A binder for the omega-amidase YafV from Bacteroidota faced a mixed chemical problem. The site consisted mostly of loops, in which nonpolar side chains lay among carboxylates, exposed backbone groups and an arginine. Covering the greasy parts meant also accommodating polar neighbors that would otherwise be satisfied by water.

The target sequence was: MLKVVALQANLVWENPEENRQYFKNCFDEIAEHVDLVVLPEMFTSGFTMEPKPSAEKMDGKSVKWMQDCAKRYQFLLTGSLIIQENGAFYNRMIFAFPNGAIEYYDKRHLFRMGKEHEHYTAGIKKLIVNYKGWRIFPQICYDLRFPLWSYNRNEYDLLIYVANFPAVRRNVWNSLLLARAIENQCYVVGCNRIGIDGNELVYDGGSQVISPKGKIIAKATYDTPETLSANLSLEKLQAFREKFPIHLDADNFELV

The starting design, an 85-residue minibinder, was: MIETKIYHKSKNTLQFRIKKGKYVMYVLVRKGEKVKVFFYGIEDGEKADLNNPEVIKAAEEFLEEMFKIAKKYGFKVKEKDLKLV

Folding the sequences together gives this model.
Amino acid sequence: MLKVVALQANLVWENPEENRQYFKNCFDEIAEHVDLVVLPEMFTSGFTMEPKPSAEKMDGKSVKWMQDCAKRYQFLLTGSLIIQENGAFYNRMIFAFPNGAIEYYDKRHLFRMGKEHEHYTAGIKKLIVNYKGWRIFPQICYDLRFPLWSYNRNEYDLLIYVANFPAVRRNVWNSLLLARAIENQCYVVGCNRIGIDGNELVYDGGSQVISPKGKIIAKATYDTPETLSANLSLEKLQAFREKFPIHLDADNFELV
Amino acid sequence: MIETKIYHKSKNTLQFRIKKGKYVMYVLVRKGEKVKVFFYGIEDGEKADLNNPEVIKAAEEFLEEMFKIAKKYGFKVKEKDLKLV
């Protein structure tokens, strides 16, 4: 069993210290025995198209804070940040391990309608995180719209989406998360923010955990701060894949 | 009936939302700025239709609650200070 928590939360616009303090308070209130904690996309700033004021380096305050929290609370901690590296800005999802190790994924599909592609650099590599026997595949927000990027050739067990996904696209969020769980025979954790951002866009959350069969295991209340928790069973997933091994019939393809 | 959730409060900022039935009002108060007010339909994420008399009545009730909440947390807000978004 893997115990996961997704923190559906408002984000204070471009205020890393306030956001870190908010989530630290949430961690203090989490019950014992949590394996994985998932924070929203750009959880220290919100989804800003002005990266410079909020950007940090990989040895900056927010990555160190994530490492310190992962060590202190003994869970794997993930969420995305604005990272500056070699003169470029990335929407970078950090995985901070209890032992202090770091892995990261750079958002592949930048949100064109919000002009993210004009201010950030797209990632080019998938990441598979191995933790407690689980193979975890992180993705960020707009990545949800691109099924070829998530297509599962028996490579992962848990698909994570961290997001600032607007309320007007609620049906897209709900429908695609469900589809990704079913078509890839994987658990899905979607972690979305709530509230109003600095772009004056409304976010209603809808954070949720979905089983490989498309059952909604847990769903946060819309427009409500919530510590959403669920227990995932690798044994049940493996039994399902044994009975219904769709990956054996999967098409072969290459992304160019 | 009316449900309120505080998203964030500090010395200079208060963010909250008020929810009743199929409507939600999001409020951002920052000292030195107009108070931003957003009024939406819950199920479709669309702005509420102020041509509908039932919507107008709901909006008035939400504004009354908004002023009460702002006062409770030490923020002086007058109708002239509002920006409907």
């Amino acid at each position: 069993m893997l115990k996961v928590v997704a923190l559906q939360a408002n984000l204070v616009w471009e205020n890393p210290e306030e956001n870190r303090q908010y989530f630290k308070n949430c961690f203090d209130e989490i019950a014992e025995h949590v394996d994985l904690v998932v924070l929203p996309e750009m959880f220290t700033s919100g989804f800003t198209m002005e990266p410079k004021p909020s950007a940090e380096k990989m040895d900056g305050k927010s990555v160190k804070w994530m490492q310190d929290c992962a060590k202190r609370y003994q869970f794997l901690l993930t969420g995305s940040l604005i990272i500056q590296e070699n003169g470029a800005f990335y929407n970078r999802m950090i995985f901070a391990f209890p032992n202090g190790a770091i892995e990261y994924y750079d958002k592949r599909h930048l949100f064109r309608m919000g002009k993210e592609h004009e201010h950030y650099t797209a990632g080019i590599k998938k990441l598979i995180v191995n933790y407690k026997g689980w193979r975890i595949f992180p993705q960020i927000c707009y990545d949800l719209r691109f099924p070829l990027w998530s297509y599962n050739r028996n490579e992962y067990d848990l698909l994570i989406y961290v997001a600032n996904f607007p309320a007007v696209r609620r049906n897209v969020w709900n429908s695609l998360l469900l589809a990704r769980a079913i078509e890839n025979q994987c658990y899905v954790v979607g972690c979305n923010r709530i509230g109003i951002d600095g772009n004056e866009l409304v976010y209603d959350g809808g954070s949720q955990v979905i089983s490989p069969k498309g059952k909604i295991i847990a769903k946060a209340t819309y427009d409500t701060p919530e510590t959403l928790s669920a227990n995932l069973s690798l044994e049940k997933l493996q039994a399902f894949r044994e009975k219904f091994p769709i990956h054996l019939d999967a098409d072969n393809f290459e992304l160019v | 009936m009316i449900e309120t959730k505080i998203y964030h409060k500090s010395k200079n900022t208060l963010q909250f939302r008020i929810k009743k039935g199929k409507y939600v009002m999001y409020v951002l108060v920052r000292k030195g700025e107009k108070v931003k007010v957003f009024f939406y339909g819950i199920e479709d994420g669309e702005k509420a239709d102020l041509n509908n008399p039932e919507v107008i009545k709901a909006a008035e009730e939400f504004l009354e609650e908004m002023f009460k909440i702002a006062k409770k947390y030490g923020f002086k807000v007058k109708e002239k200070d509002l920006k409907l978004v």

All structures here were computed, and every effect on binding came from a computational interface score, not from an experiment. Each candidate was made from, and compared with, the best design so far, called the reference.

The first candidate carried H8Y, on the binder's first strand, where histidine had rested against the target's V12 and E18. It was superior by the score and became the reference. Tyrosine kept both partners, and binder F38 gained contact with target V202. The larger ring may have covered the valine at position 12 of the target more fully.

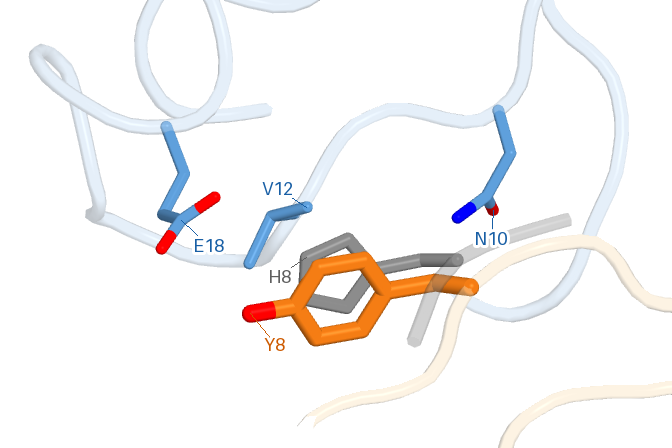
H8Y beside target N10, V12 and E18, with the old side chain gray, the new one orange and target residues blue. Throughout, dashed lines are the polar contacts of just the one model drawn; the text counts only contacts that most of the models share.

On the fourth strand, F38Y added a hydroxyl to a ring touching target I196, E200 and V202. Computed binding went down sharply. The tyrosine lost V202, and binder K83 lost its salt bridge to E200, suggesting that the longer side chain fitted awkwardly here.

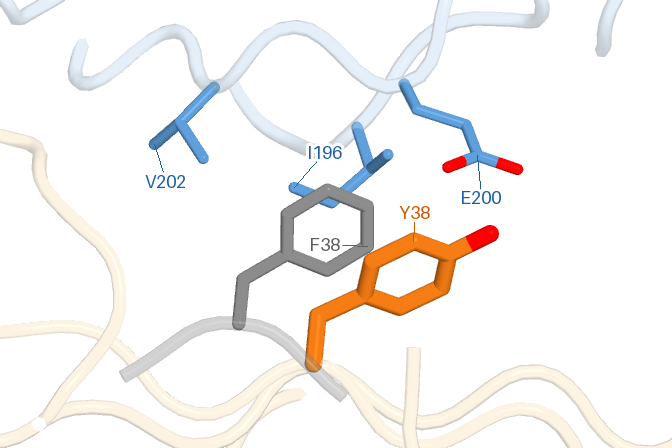
F38Y with target I196, E200 and V202.

Y7W and K83Y were tried together. Y7 had lain against target N10, I194, G195, D223 and P225 and hydrogen-bonded to the D223 backbone, while K83 had paired with E200. The candidate was inferior by the score. Tryptophan kept the backbone bond and reached I196 but gave up N10 and P225, and Y83 found no lasting partner. Binder R17 also lost its hydrogen bonds to the target. Either replacement could have been costly.

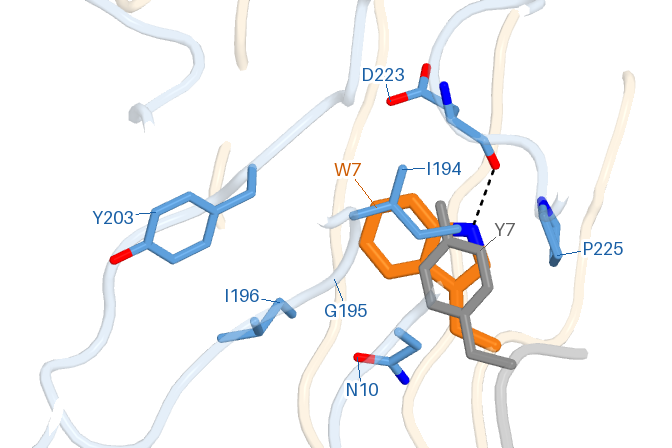
Y7W among target N10, I194, G195, I196, Y203, D223 and P225.

The next candidate combined V24N, Y26F and F38M. On the third strand, V24 had grazed target D223, while Y26 had hydrogen-bonded to it and touched I196 and V202. F38 had adjoined I196, E200 and V202. The result was far inferior by the score, with no reliable placement of the binder. Removing the hydroxyl that could bond to D223 was one possible cause among the three changes.

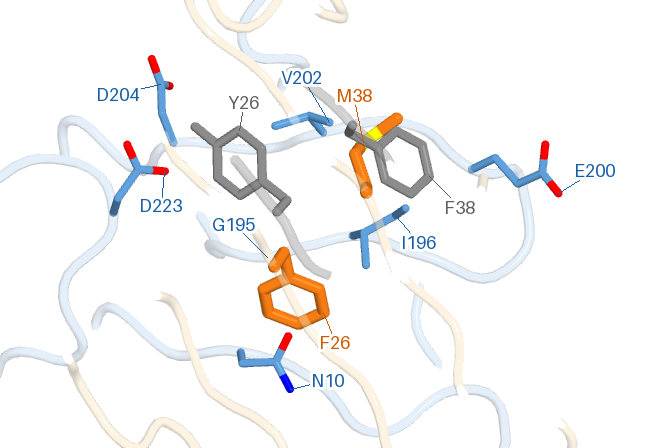
Y26F and F38M with target N10, G195, I196, E200, V202, D204 and D223.

K5E, L84M and V85I altered both ends of the chain. K5 had touched target P225 and V85 had touched E200, whereas L84 had no regular partner. Computed binding went up, and all three were carried forward. Their partners were unchanged, although binder Y40 now reached target A167. The contacts did not reveal which replacement helped.

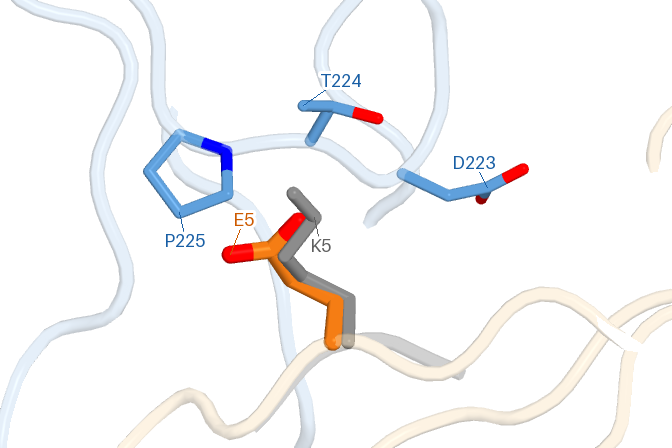
K5E near target D223, T224 and P225.

K19E, I42K and E43H followed. K19, on the second strand, had only brushed target residues T221 to T224, and loop residues I42 and E43 had made backbone hydrogen bonds to target R170. This combination proved inferior by the score. The backbone bonds survived, as they need no particular side chain, but E19 lay near the like charge of D223. Repulsion there may have contributed.

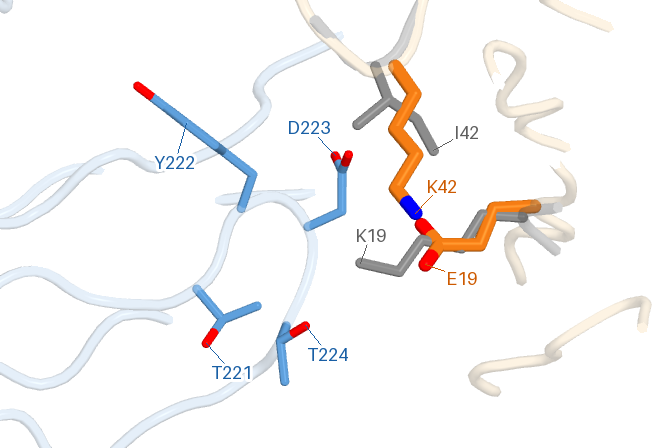
K19E and I42K, with target T221, Y222, D223 and T224.

At the C-terminus, I85Y replaced an isoleucine that leaned on target E200. Computed binding was essentially unchanged, and the reference stood. Tyrosine kept that contact, while binder K83 lost its salt bridge and binder Y40 left target A167. The chain end apparently had room for a ring but drew no net benefit from it.

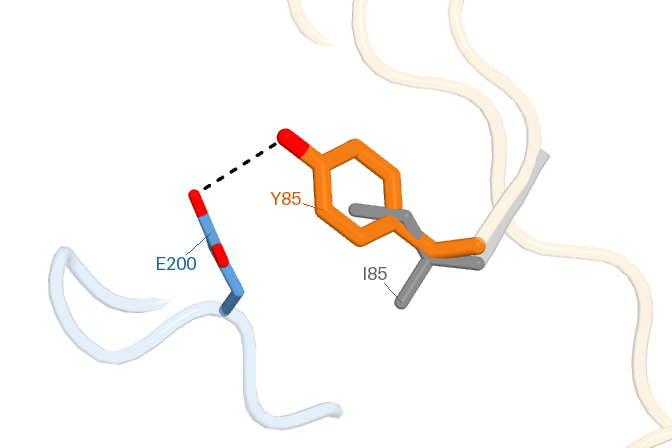
I85Y beside target E200.

Y26R exchanged the tyrosine that touched target I196 and V202 and hydrogen-bonded to D223. Computed binding fell steeply, and the model gave no dependable arrangement of the complex. Although arginine can pair with aspartate, its long, charged side chain probably suited this partly nonpolar spot poorly.

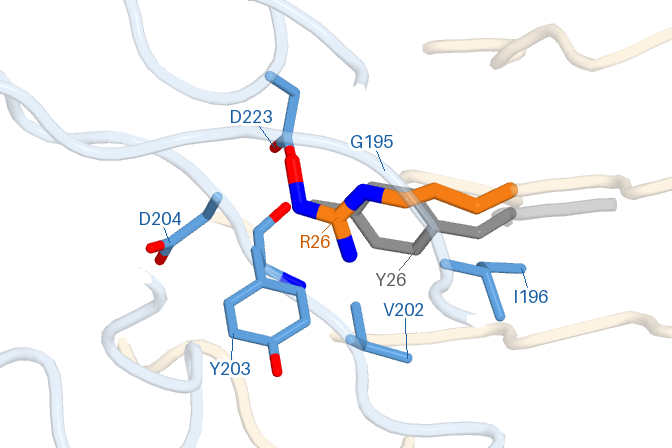
Y26R among target G195, I196, V202, Y203, D204 and D223.

K19I changed only the lysine skirting target T221 to T224. By the score, it was inferior. Isoleucine made no persistent target contact, binder Y40 lost target A167, and binder Y8 gained a hydrogen bond to target E18. Lysine may have offered a loose attraction to D223, though the contacts left the reason uncertain.

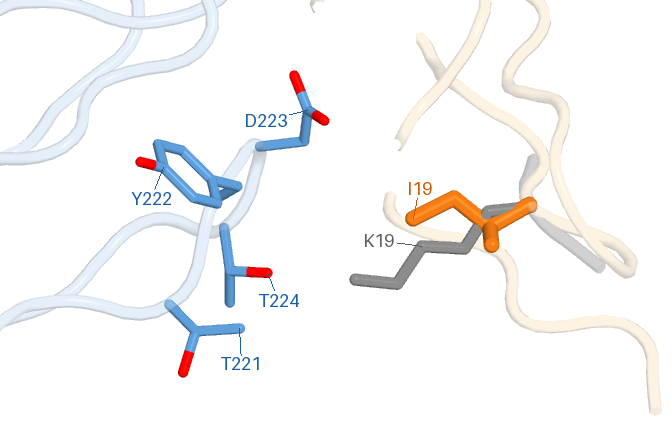
K19I near target T221, Y222, D223 and T224.

R17E reversed the charge of a second-strand residue that lay against target D223 and hydrogen-bonded to its backbone and to T224. Computed binding dropped heavily, leaving the binder without a credible position. Glutamate could not donate arginine's hydrogen bonds and would presumably have been repelled by D223.

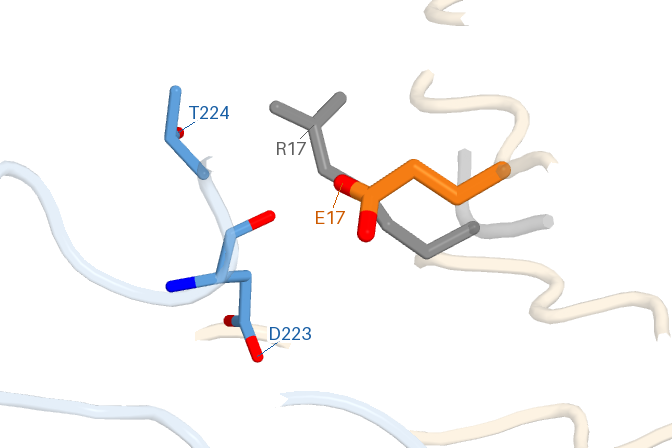
R17E with target D223 and T224.

E5K restored the original lysine in a candidate that also carried F38Y. E5 had touched target P225, and F38 had touched I196, E200 and V202. The pair was inferior by the score. K5 retained P225, but Y38 held only V202. The decline agreed with the earlier F38Y result and left the role of charge at position 5 unsettled.

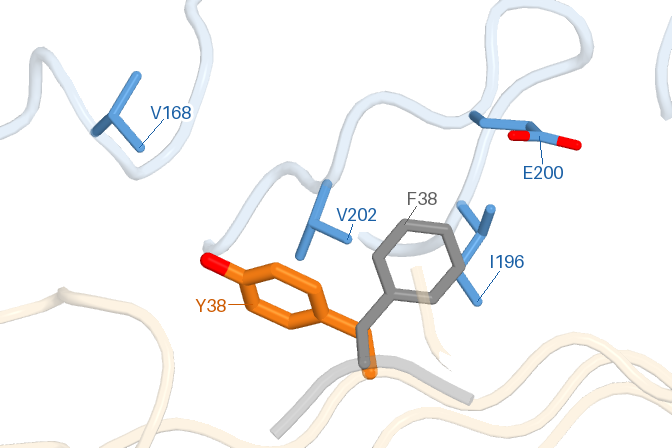
F38Y with target V168, I196, E200 and V202.

Y7M, K19V and L28M spanned three strands. Y7 had occupied its niche between target N10 and P225, K19 had skimmed the loop around D223, and L28 had met I196. Computed binding went down by a wide margin, and no trustworthy complex emerged. Losing the well-connected tyrosine was a plausible cause, but its effect was not isolated.

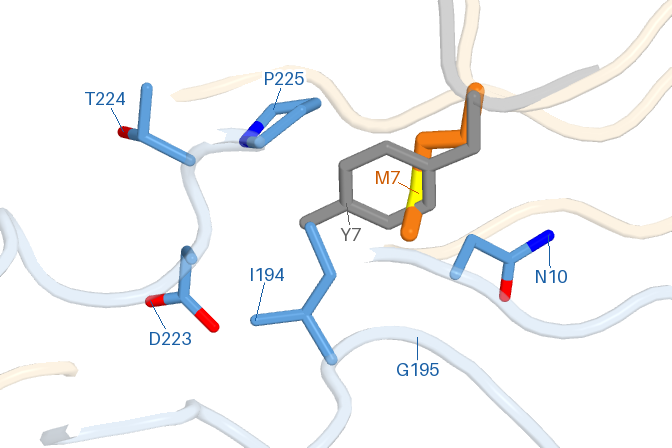
Y7M among target N10, I194, G195, D223, T224 and P225.

K19R was paired with G45E. Both old residues had been marginal, K19 beside target T221 to T224 and loop residue G45 beside A167, V168, R170 and D204. The candidate came out inferior by the score. R19 bonded to the Y222 backbone, both it and binder R17 formed salt bridges with D223, and E45 stayed peripheral. However, binder Y26 lost its hydrogen bond to D223, and binder F38 lost I196 and E200. The new ion pairs may have come at the expense of existing contacts.

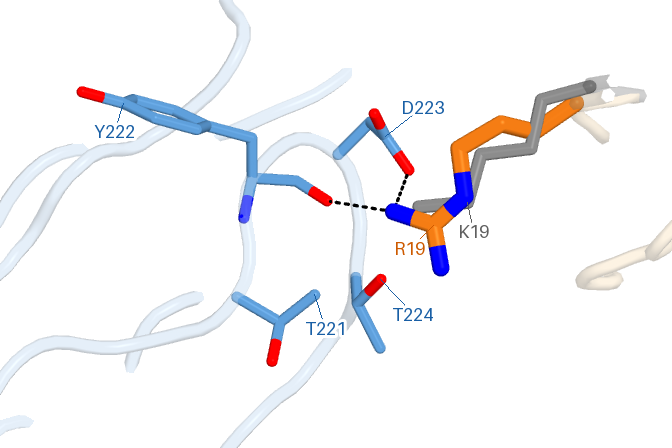
K19R with target T221, Y222, D223 and T224.

Y26Q and Y40K replaced two tyrosines on adjacent strands. Y26 had touched target I196 and V202 and bonded to D223, while Y40 had covered A167 and V202. Computed binding rose, and this candidate became the reference. Q26 kept I196 and the D223 bond and added hydrogen bonds to the backbones of G195 and Y203. K40 formed salt bridges with D204 and D223, despite the nearby positive charge of R170. Binder F38 withdrew from I196 and E200, while binder K36 and I85 reached I196. Satisfying the target's polar groups probably explained the gain, which could be credited only to the pair.

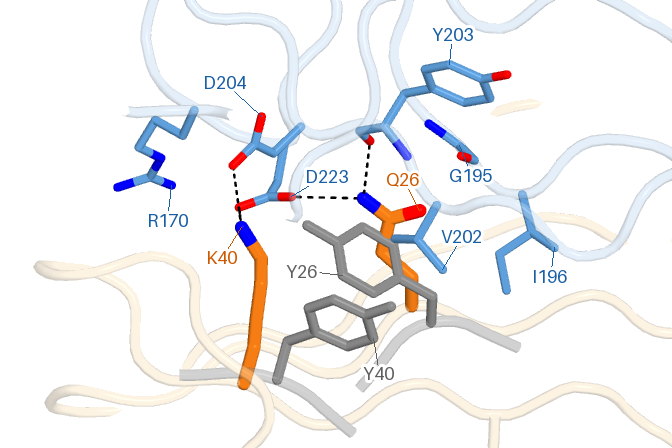
Y26Q and Y40K among target R170, G195, I196, V202, Y203, D204 and D223.

F38L came with D44W. F38 by then touched only target V202, and loop residue D44 had slight contact with R170. This candidate was inferior by the score. Leucine kept V202 and tryptophan remained at the fringe, but binder K40 lost its salt bridge to D204. That loss may have mattered, whichever replacement caused it.

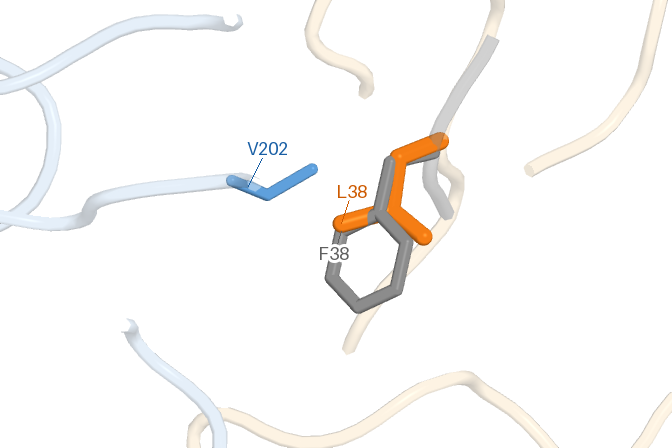
F38L beside target V202.

F38H placed a smaller, more polar ring where phenylalanine had met target V202. Computed binding stayed about level, so the replacement was not kept. Histidine preserved the contact, although binder K36 left target I196. In this setting, a compact, flat ring seemed sufficient.

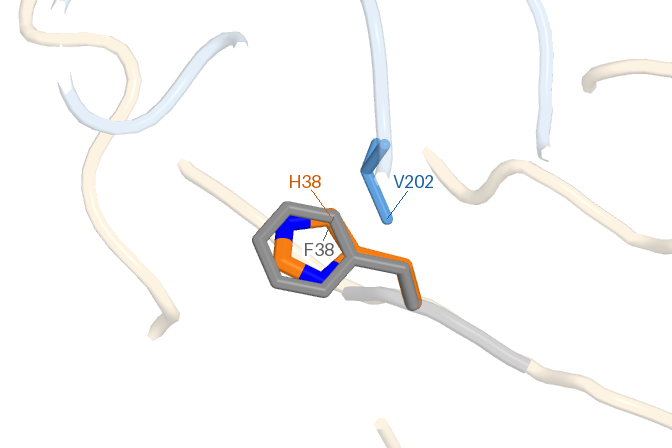
F38H beside target V202.

The best design overall was therefore the reference that carried K5E, H8Y, Y26Q, Y40K, L84M and V85I. It was far superior to the start by the score, and its interface was predicted with confidence.

Its sequence was: MIETEIYYKSKNTLQFRIKKGKYVMQVLVRKGEKVKVFFKGIEDGEKADLNNPEVIKAAEEFLEEMFKIAKKYGFKVKEKDLKMI

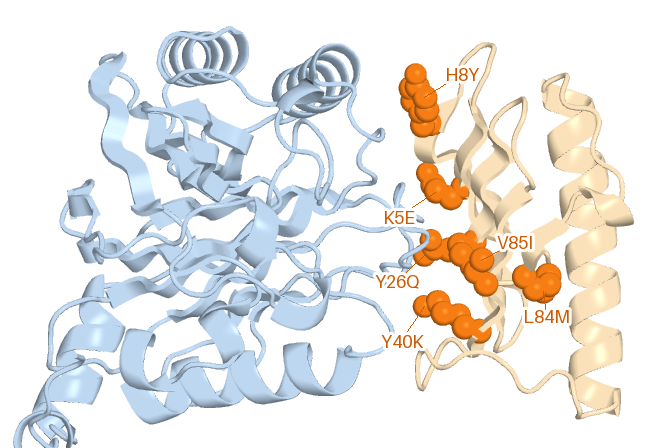
The final complex, with the target pale blue, the binder pale orange and side chains that differ from the start as orange spheres.

The predictions favored a binder organized around the target's D223. Tyrosine at binder position 7 and arginine at 17 bonded to its backbone, while neutral glutamine at 26 and lysine at 40, favored as a pair, engaged this aspartate and neighboring polar groups. Around that center, the preferred design placed tyrosine at 8 against target V12, a compact ring at 38 against V202, and leucine at 28 and isoleucine at 85 against I196. Its lysines at 36 and 83 paired with target E200, and its backbone at 42 and 43 held R170.

The clearest things to avoid, by the score, were glutamate at binder position 17, arginine at 26, tyrosine at 38 and isoleucine at 19. Every candidate that replaced Y7 or K19 fared worse, although most carried other changes too. Added charge and bulk were no guarantee of improvement: the predictions favored polar side chains that reached the target's carboxylates and backbone while the nonpolar patches stayed covered.